Biochemist: A glutamate sits on one helix of our target, the actin-binding protein profilin, paired with two arginines from an 86-residue minibinder.

The target sequence is: MNNQTQTLLQECLVSTGHVECCAIFRRKDILLRANSNGFTLSIQEMEDLSNTFSNLSETHSRGILLKDTNYKVIRADKYSIYGKKGKEGLVMIRTSILIILALYSADMYPSIVVEAVEKLGDYLREKGK

The starting binder is: MEELVRRIARAARRHGLDANEEFYEAARDILTRFKRRGMSLEEIERVIQDENGEPSLLFTNFVEKMAAYKRLLRGLTPEQLSEILN

Structural biologist: That is profilin's Glu115, which borders a largely nonpolar surface running toward Leu8 and Tyr123. Every structure and binding change we discuss is computed, not measured.

Biochemist: The mutations are all in the binder, whose Phe34 rests against profilin's Ser111. Hypothetically, would Phe34→Leu make binding worse or better?

Structural biologist: Much worse, by prediction. No reliable bound arrangement emerges, so I can only suspect that leucine fails to fill the ring's space.

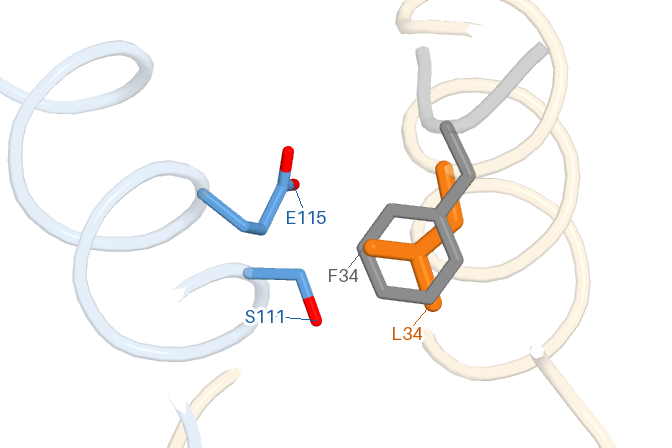
Phe34→Leu near target Ser111 and Glu115, with the old side chain gray, the new one orange and target residues blue. Dashes in these pictures mark polar contacts in a single prediction; the discussion ignores those that don't recur across predictions.

Biochemist: Lys35 has no lasting contact with the target, while Leu72 touches its Glu11. Would Lys35→Arg with Leu72→Phe make the binder better?

Structural biologist: Probably, yes, by a wide margin, and this becomes the current lead. Arg35 still finds no steady partner, but Phe72 spreads across target Thr7, Leu8, Glu11 and Cys12, and binder Leu73 also reaches Cys12. The broad ring plausibly buries more of that helix, though neither mutation is tested alone.

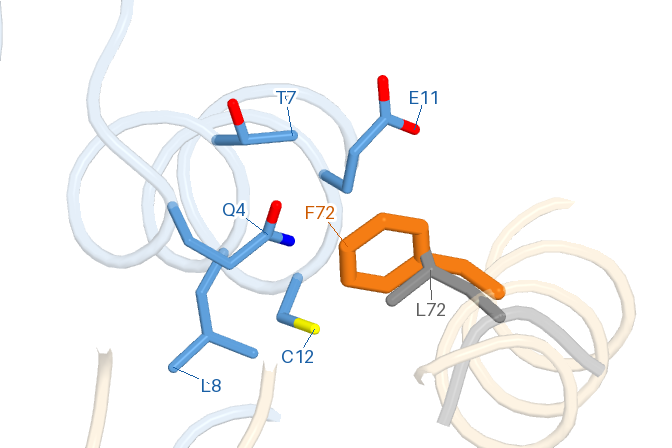
Leu72→Phe beside target Thr7, Leu8, Glu11 and Cys12.

Biochemist: The backbone of Asn86 hydrogen-bonds to profilin's Arg26. Would you keep Asn86→Gln or drop it?

Structural biologist: Either way; predicted binding hardly shifts, so Asn86 stays. Glutamine makes the same bond, which presumably depends little on the side chain.

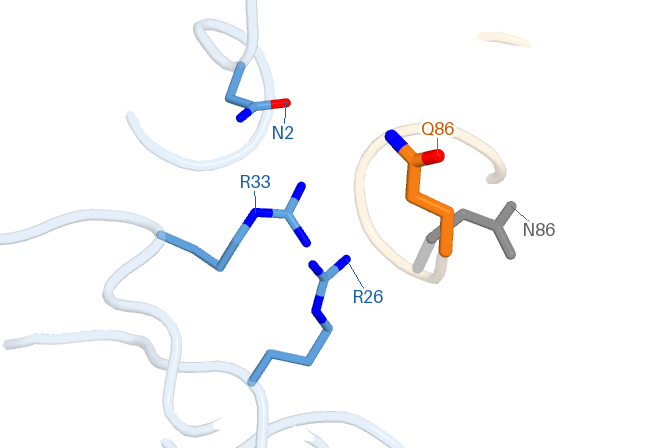
Asn86→Gln near target Arg26 and Arg33.

Biochemist: Arg37 lies against target Val114 and forms a salt bridge with Glu115. Judge Arg37→Trp: does binding drop?

Structural biologist: Yes, it is predicted to drop steeply. Tryptophan meets target Tyr82 instead, and that aromatic contact apparently cannot replace the lost charge pair.

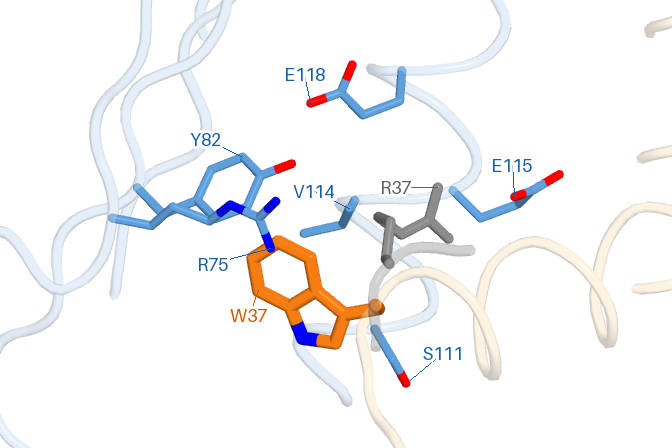
Arg37→Trp among target Tyr82, Val114, Glu115 and Glu118.

Biochemist: Tyr69 contacts profilin's Cys12, Ala116, Lys119 and Leu120, hydrogen-bonding to the backbone of Ala116 and Leu120. Ile84 touches target Gln4 and Leu8. For Tyr69→Leu with Ile84→Ser, is predicted binding weaker than the current lead's, or stronger?

Structural biologist: Far weaker, as modelled. Leu69 reaches only target Glu11 and Cys12. Ser84 gains a backbone bond to target Thr5 but leaves Leu8, and binder Phe72 loses Thr7 and Leu8. Thinner nonpolar packing may be responsible, but this step cannot divide the blame.

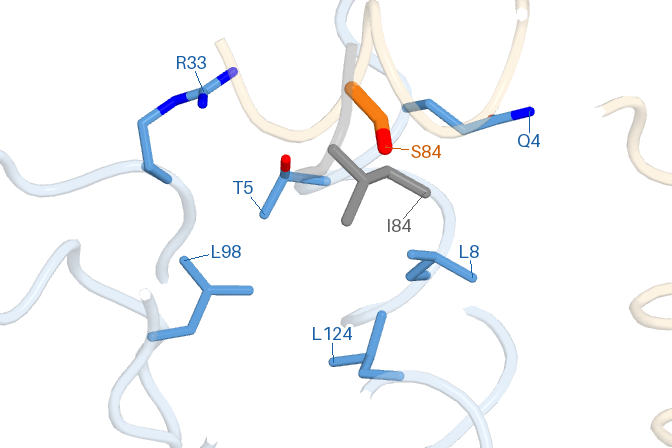
Ile84→Ser near target Gln4, Thr5 and Leu8.

Biochemist: Ile30 leans on target Glu115, and Tyr69 sits as before. Can you tell me whether Ile30→His with Tyr69→Met damages the interface?

Structural biologist: Yes, binding is expected to suffer. His30 only grazes Glu115, while Met69 keeps target Cys12, Lys119 and Leu120 without tyrosine's hydrogen bonds. From this pair alone, either change could be the cause.

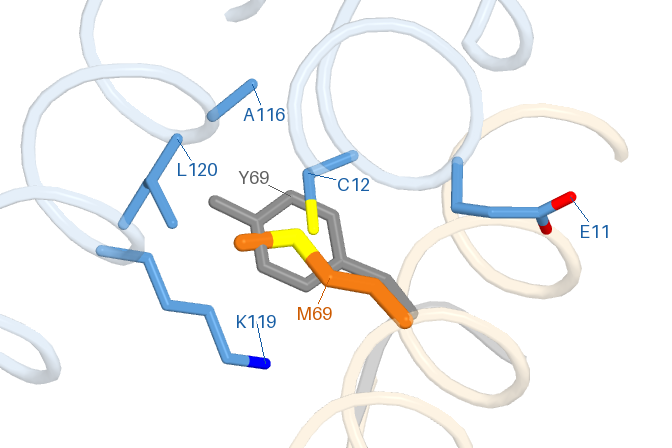
Tyr69→Met among target Cys12, Ala116, Lys119 and Leu120.

Biochemist: Gln80 touches profilin's Gln4. Hypothetically, would Gln80→Glu make binding worse or better?

Structural biologist: Worse, the prediction says. Glutamate still touches Gln4, so the contacts don't explain it; negative charge may be unwelcome here.

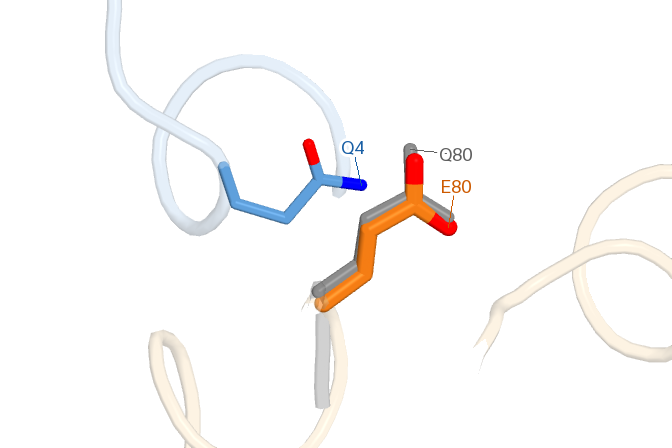
Gln80→Glu beside target Gln4.

Biochemist: Take that same glutamine against target Gln4. Would Gln80→Lys make the binder better?

Structural biologist: Probably, yes, and Lys80 joins the current lead. It keeps the Gln4 contact, while binder Glu83 loses a hydrogen bond to that residue's backbone. Charge could contribute, but no new salt bridge accounts for the gain.

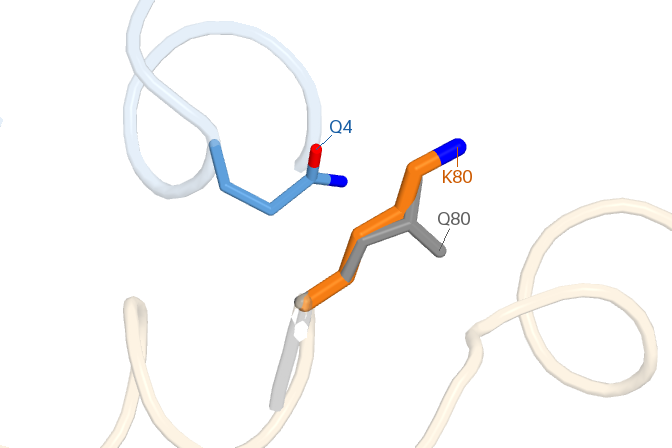
Gln80→Lys beside target Gln4.

Biochemist: Tyr69 still lies among target Cys12, Ala116, Lys119 and Leu120, bonded to the backbone there. Would you keep Tyr69→Met on its own, or drop it?

Structural biologist: Keep it; predicted binding improves, making this the current lead. Met69 contacts Cys12, Ala116 and Lys119, while binder Phe62 gains target Ala116 and binder Met66 gains Glu115. A flexible nonpolar chain may let its neighbours settle closer. That points to His30 as the earlier pair's problem, although position 80 has also changed since.

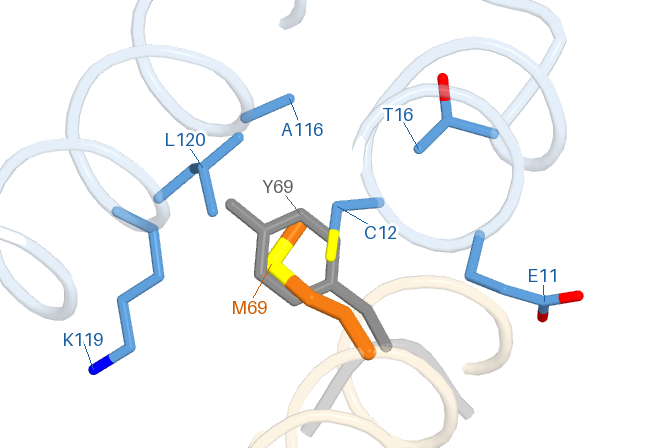
Tyr69→Met with target Cys12, Thr16, Ala116 and Lys119.

Biochemist: Lys80 rests on target Gln4. Judge the reversal, Lys80→Gln: does binding drop?

Structural biologist: No, it holds about steady in the model, as does the contact. Lysine stays, but its earlier advantage seems fragile or dependent on the surrounding sequence.

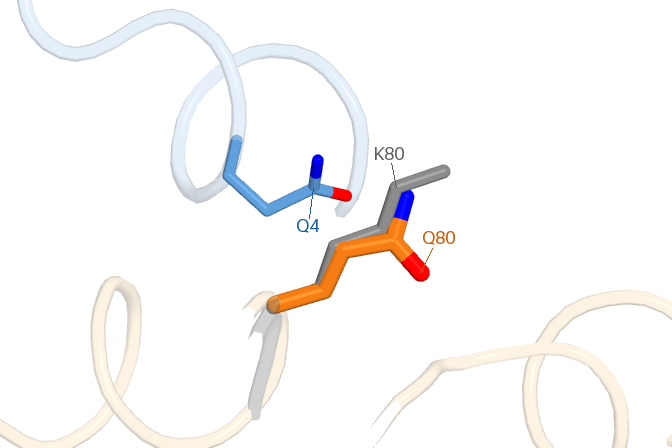
Lys80→Gln beside target Gln4.

Biochemist: Val47 nestles against profilin's Tyr109 and Ile112. With Val47→Lys, would predicted binding be weaker than the current lead's, or stronger?

Structural biologist: Much weaker, most likely. Lysine leaves both for a hydrogen bond to target Ser111, and binder Arg37 loses its packing against Glu115. A long, charged side chain probably suits this greasy patch poorly.

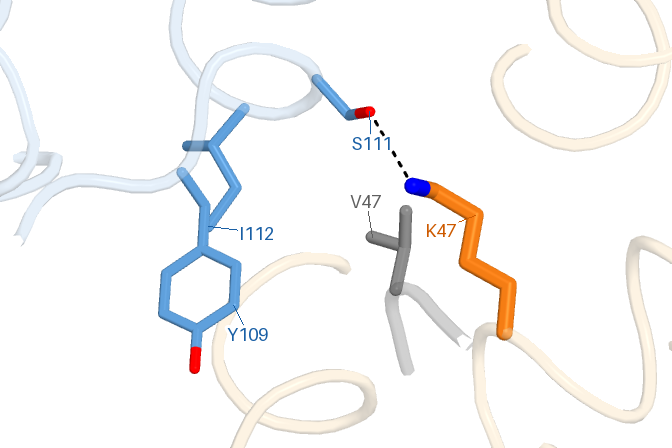
Val47→Lys near target Tyr109, Ser111 and Ile112.

Biochemist: Ile84 sits against target Gln4 and Leu8. Can you tell me whether Ile84→Thr damages the interface?

Structural biologist: Yes, modelled binding suffers badly. Threonine keeps Gln4 and makes backbone bonds to target Thr5 and Arg33, but loses Leu8, and binder Glu83 lets go of profilin. Serine also loses Leu8, which suggests that this position needs nonpolar bulk.

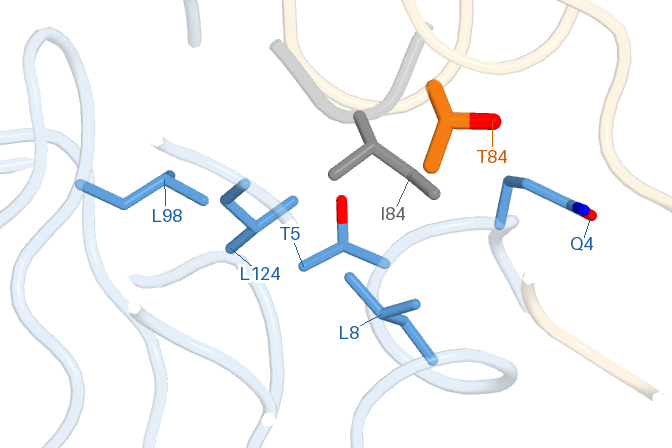
Ile84→Thr near target Gln4, Thr5 and Leu8.

Biochemist: Leu85 contacts profilin's Leu124 and Lys127, and Phe34 its Ser111. Hypothetically, would Phe34→Leu with Leu85→Tyr make binding worse or better?

Structural biologist: Far worse, as modelled. Leu34 scarcely reaches Ser111. Tyr85 shifts to target Ile97, Leu98 and Lys129, with a backbone bond to Arg26. Since Phe34→Leu alone fares so poorly in the starting binder, it could explain the loss, leaving tyrosine's effect uncertain.

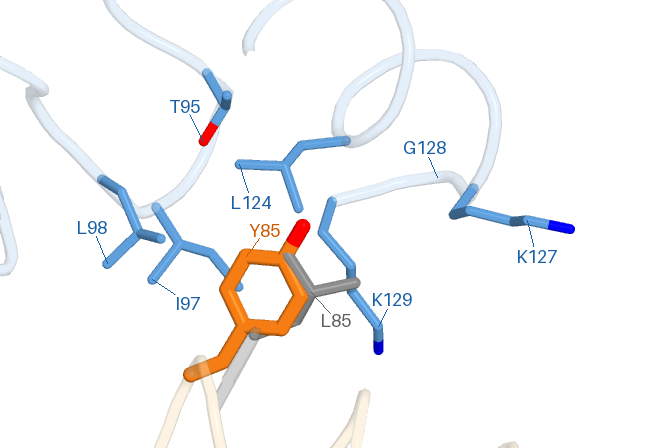
Leu85→Tyr among target Ile97, Leu98, Leu124, Lys127 and Lys129.

Biochemist: Back to Val47, on target Tyr109 and Ile112. Would Val47→Leu make the binder better?

Structural biologist: Probably not; it looks unchanged, and valine stays. Leucine holds both contacts, so nonpolar character seems to matter more here than exact shape.

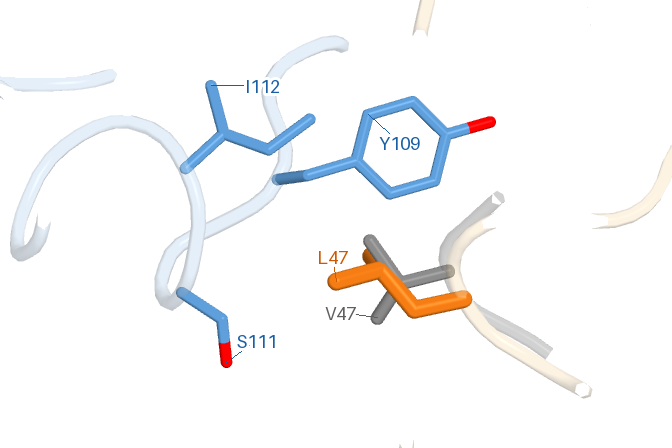
Val47→Leu near target Tyr109, Ser111 and Ile112.

Biochemist: Asn86 retains its backbone bond to target Arg26. In the current lead, would you keep Asn86→Gln or drop it?

Structural biologist: Either way again; computed binding is about level, so asparagine remains. Gln86 adds a backbone bond to target Arg33, perhaps offset by binder Arg37 losing packing on Glu115 and binder Glu83 losing its bond to Gln4.

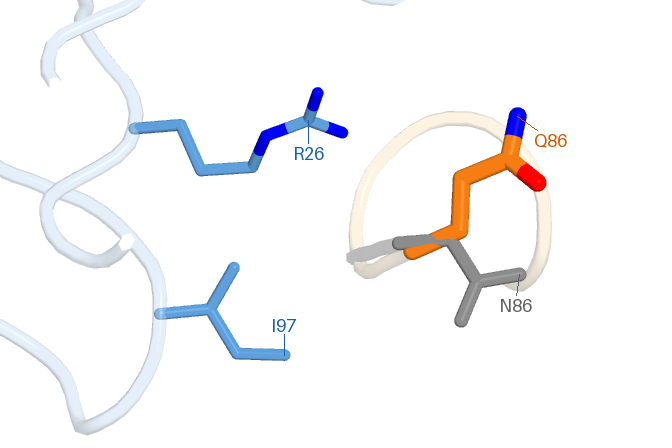
Asn86→Gln near target Arg26 and Ile97.

Biochemist: Lys65 touches profilin's Thr16. Judge Lys65→Ser: does binding drop?

Structural biologist: No, it is expected to hold steady. Serine also touches Thr16, so lysine's length and charge appear dispensable. The current lead is unchanged.

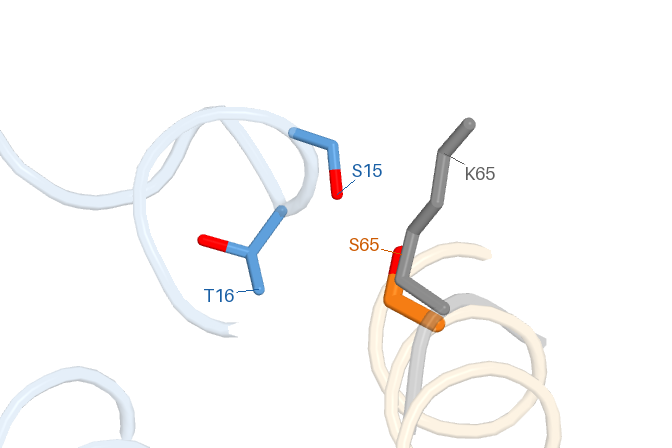
Lys65→Ser beside target Ser15 and Thr16.

Biochemist: Glu83 lies against target Gln4 and hydrogen-bonds to its backbone, while its own backbone bonds to target Arg33. Is the expected binding of Glu83→Asp weaker than the current lead's, or stronger?

Structural biologist: Probably neither; they look roughly equal, and Glu83 stays. The shorter aspartate gives up only the hydrogen bond to Gln4, which therefore seems to count for little.

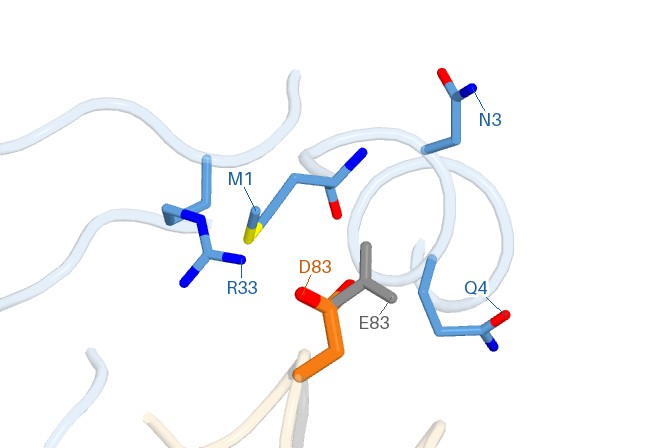
Glu83→Asp near target Asn3, Gln4 and Arg33.

Biochemist: With Glu83 still engaging target Gln4 and Arg33, can you tell me whether Glu83→Thr damages the interface?

Structural biologist: Yes, binding is predicted to suffer. Threonine keeps the same contacts as aspartate, so the missing hydrogen bond is not enough to explain it. Losing the negative charge, or placing a beta-branched residue in a helix, might be the cost.

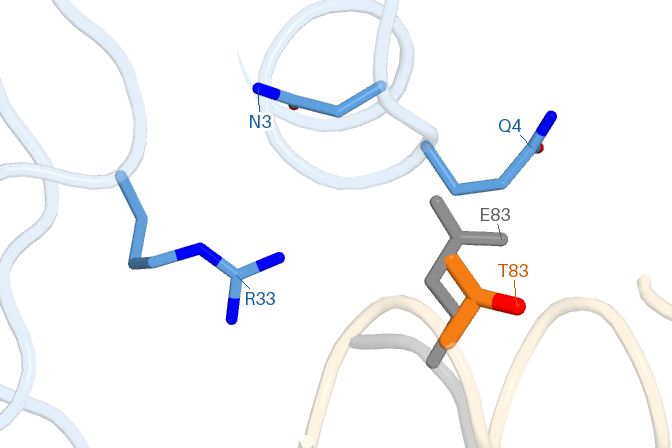
Glu83→Thr near target Asn3, Gln4 and Arg33.

Biochemist: Leu81 lies against profilin's Tyr123 and Lys127. Hypothetically, would Leu81→Ile make binding worse or better?

Structural biologist: Much worse, according to the prediction. Isoleucine keeps Lys127 but loses Tyr123. It is the same size as leucine, but branching closer to the backbone probably keeps it from meeting the ring.

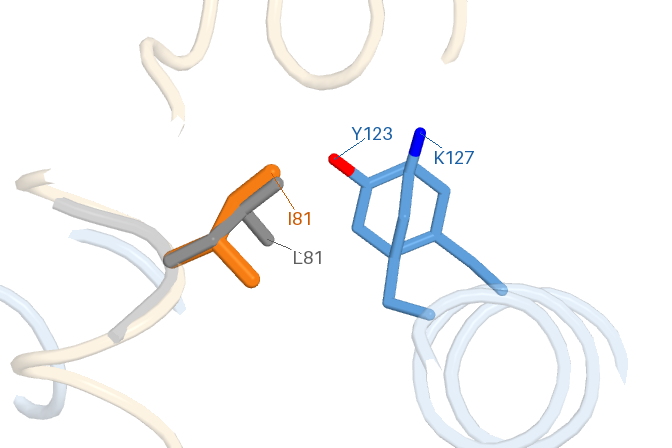
Leu81→Ile beside target Tyr123 and Lys127.

Biochemist: Which design comes out best overall?

Structural biologist: The one carrying Lys35→Arg, Tyr69→Met, Leu72→Phe and Gln80→Lys. It is predicted to bind far better than the start, with a confidently modelled interface.

Its sequence is: MEELVRRIARAARRHGLDANEEFYEAARDILTRFRRRGMSLEEIERVIQDENGEPSLLFTNFVEKMAAMKRFLRGLTPEKLSEILN

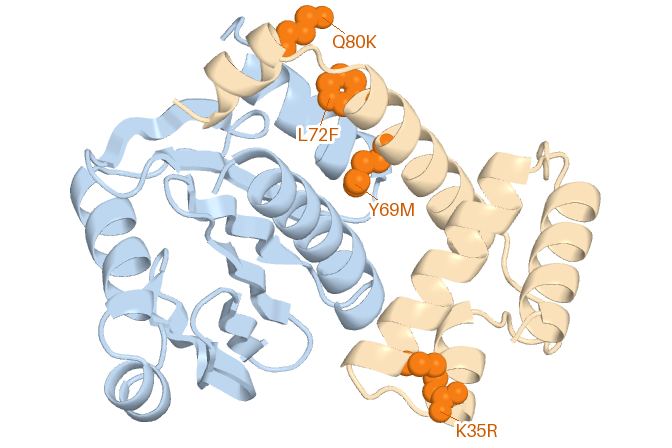
The final complex, with profilin pale blue, the binder pale orange and the side chains that differ from the start as orange spheres.

Biochemist: So what does profilin want from a binder?

Structural biologist: The predictions favor positive charge facing target Glu115, supplied by binder Arg33 and Arg37, with well-fitted nonpolar side chains along the rest of the site. That means Phe34 against target Ser111, valine or leucine at 47 against target Tyr109 and Ile112, and methionine at 69 between target Cys12 and Ala116. Phe72 over profilin's first helix and Ile30 beside its Glu115 also look useful, though that evidence comes from paired mutations. Near the binder's end, they favor Leu81 on target Tyr123, Ile84 on target Leu8, and an acidic residue at 83.

Binder positions 65 and 86 tolerate the changes tried, and 80 accepts lysine or glutamine. The predictions argue against leucine at 34, tryptophan at 37, lysine at 47, glutamate at 80, isoleucine at 81, threonine at 83 and small polar residues at 84. At both 47 and 84, new hydrogen bonds appear to be a poor trade for lost nonpolar packing.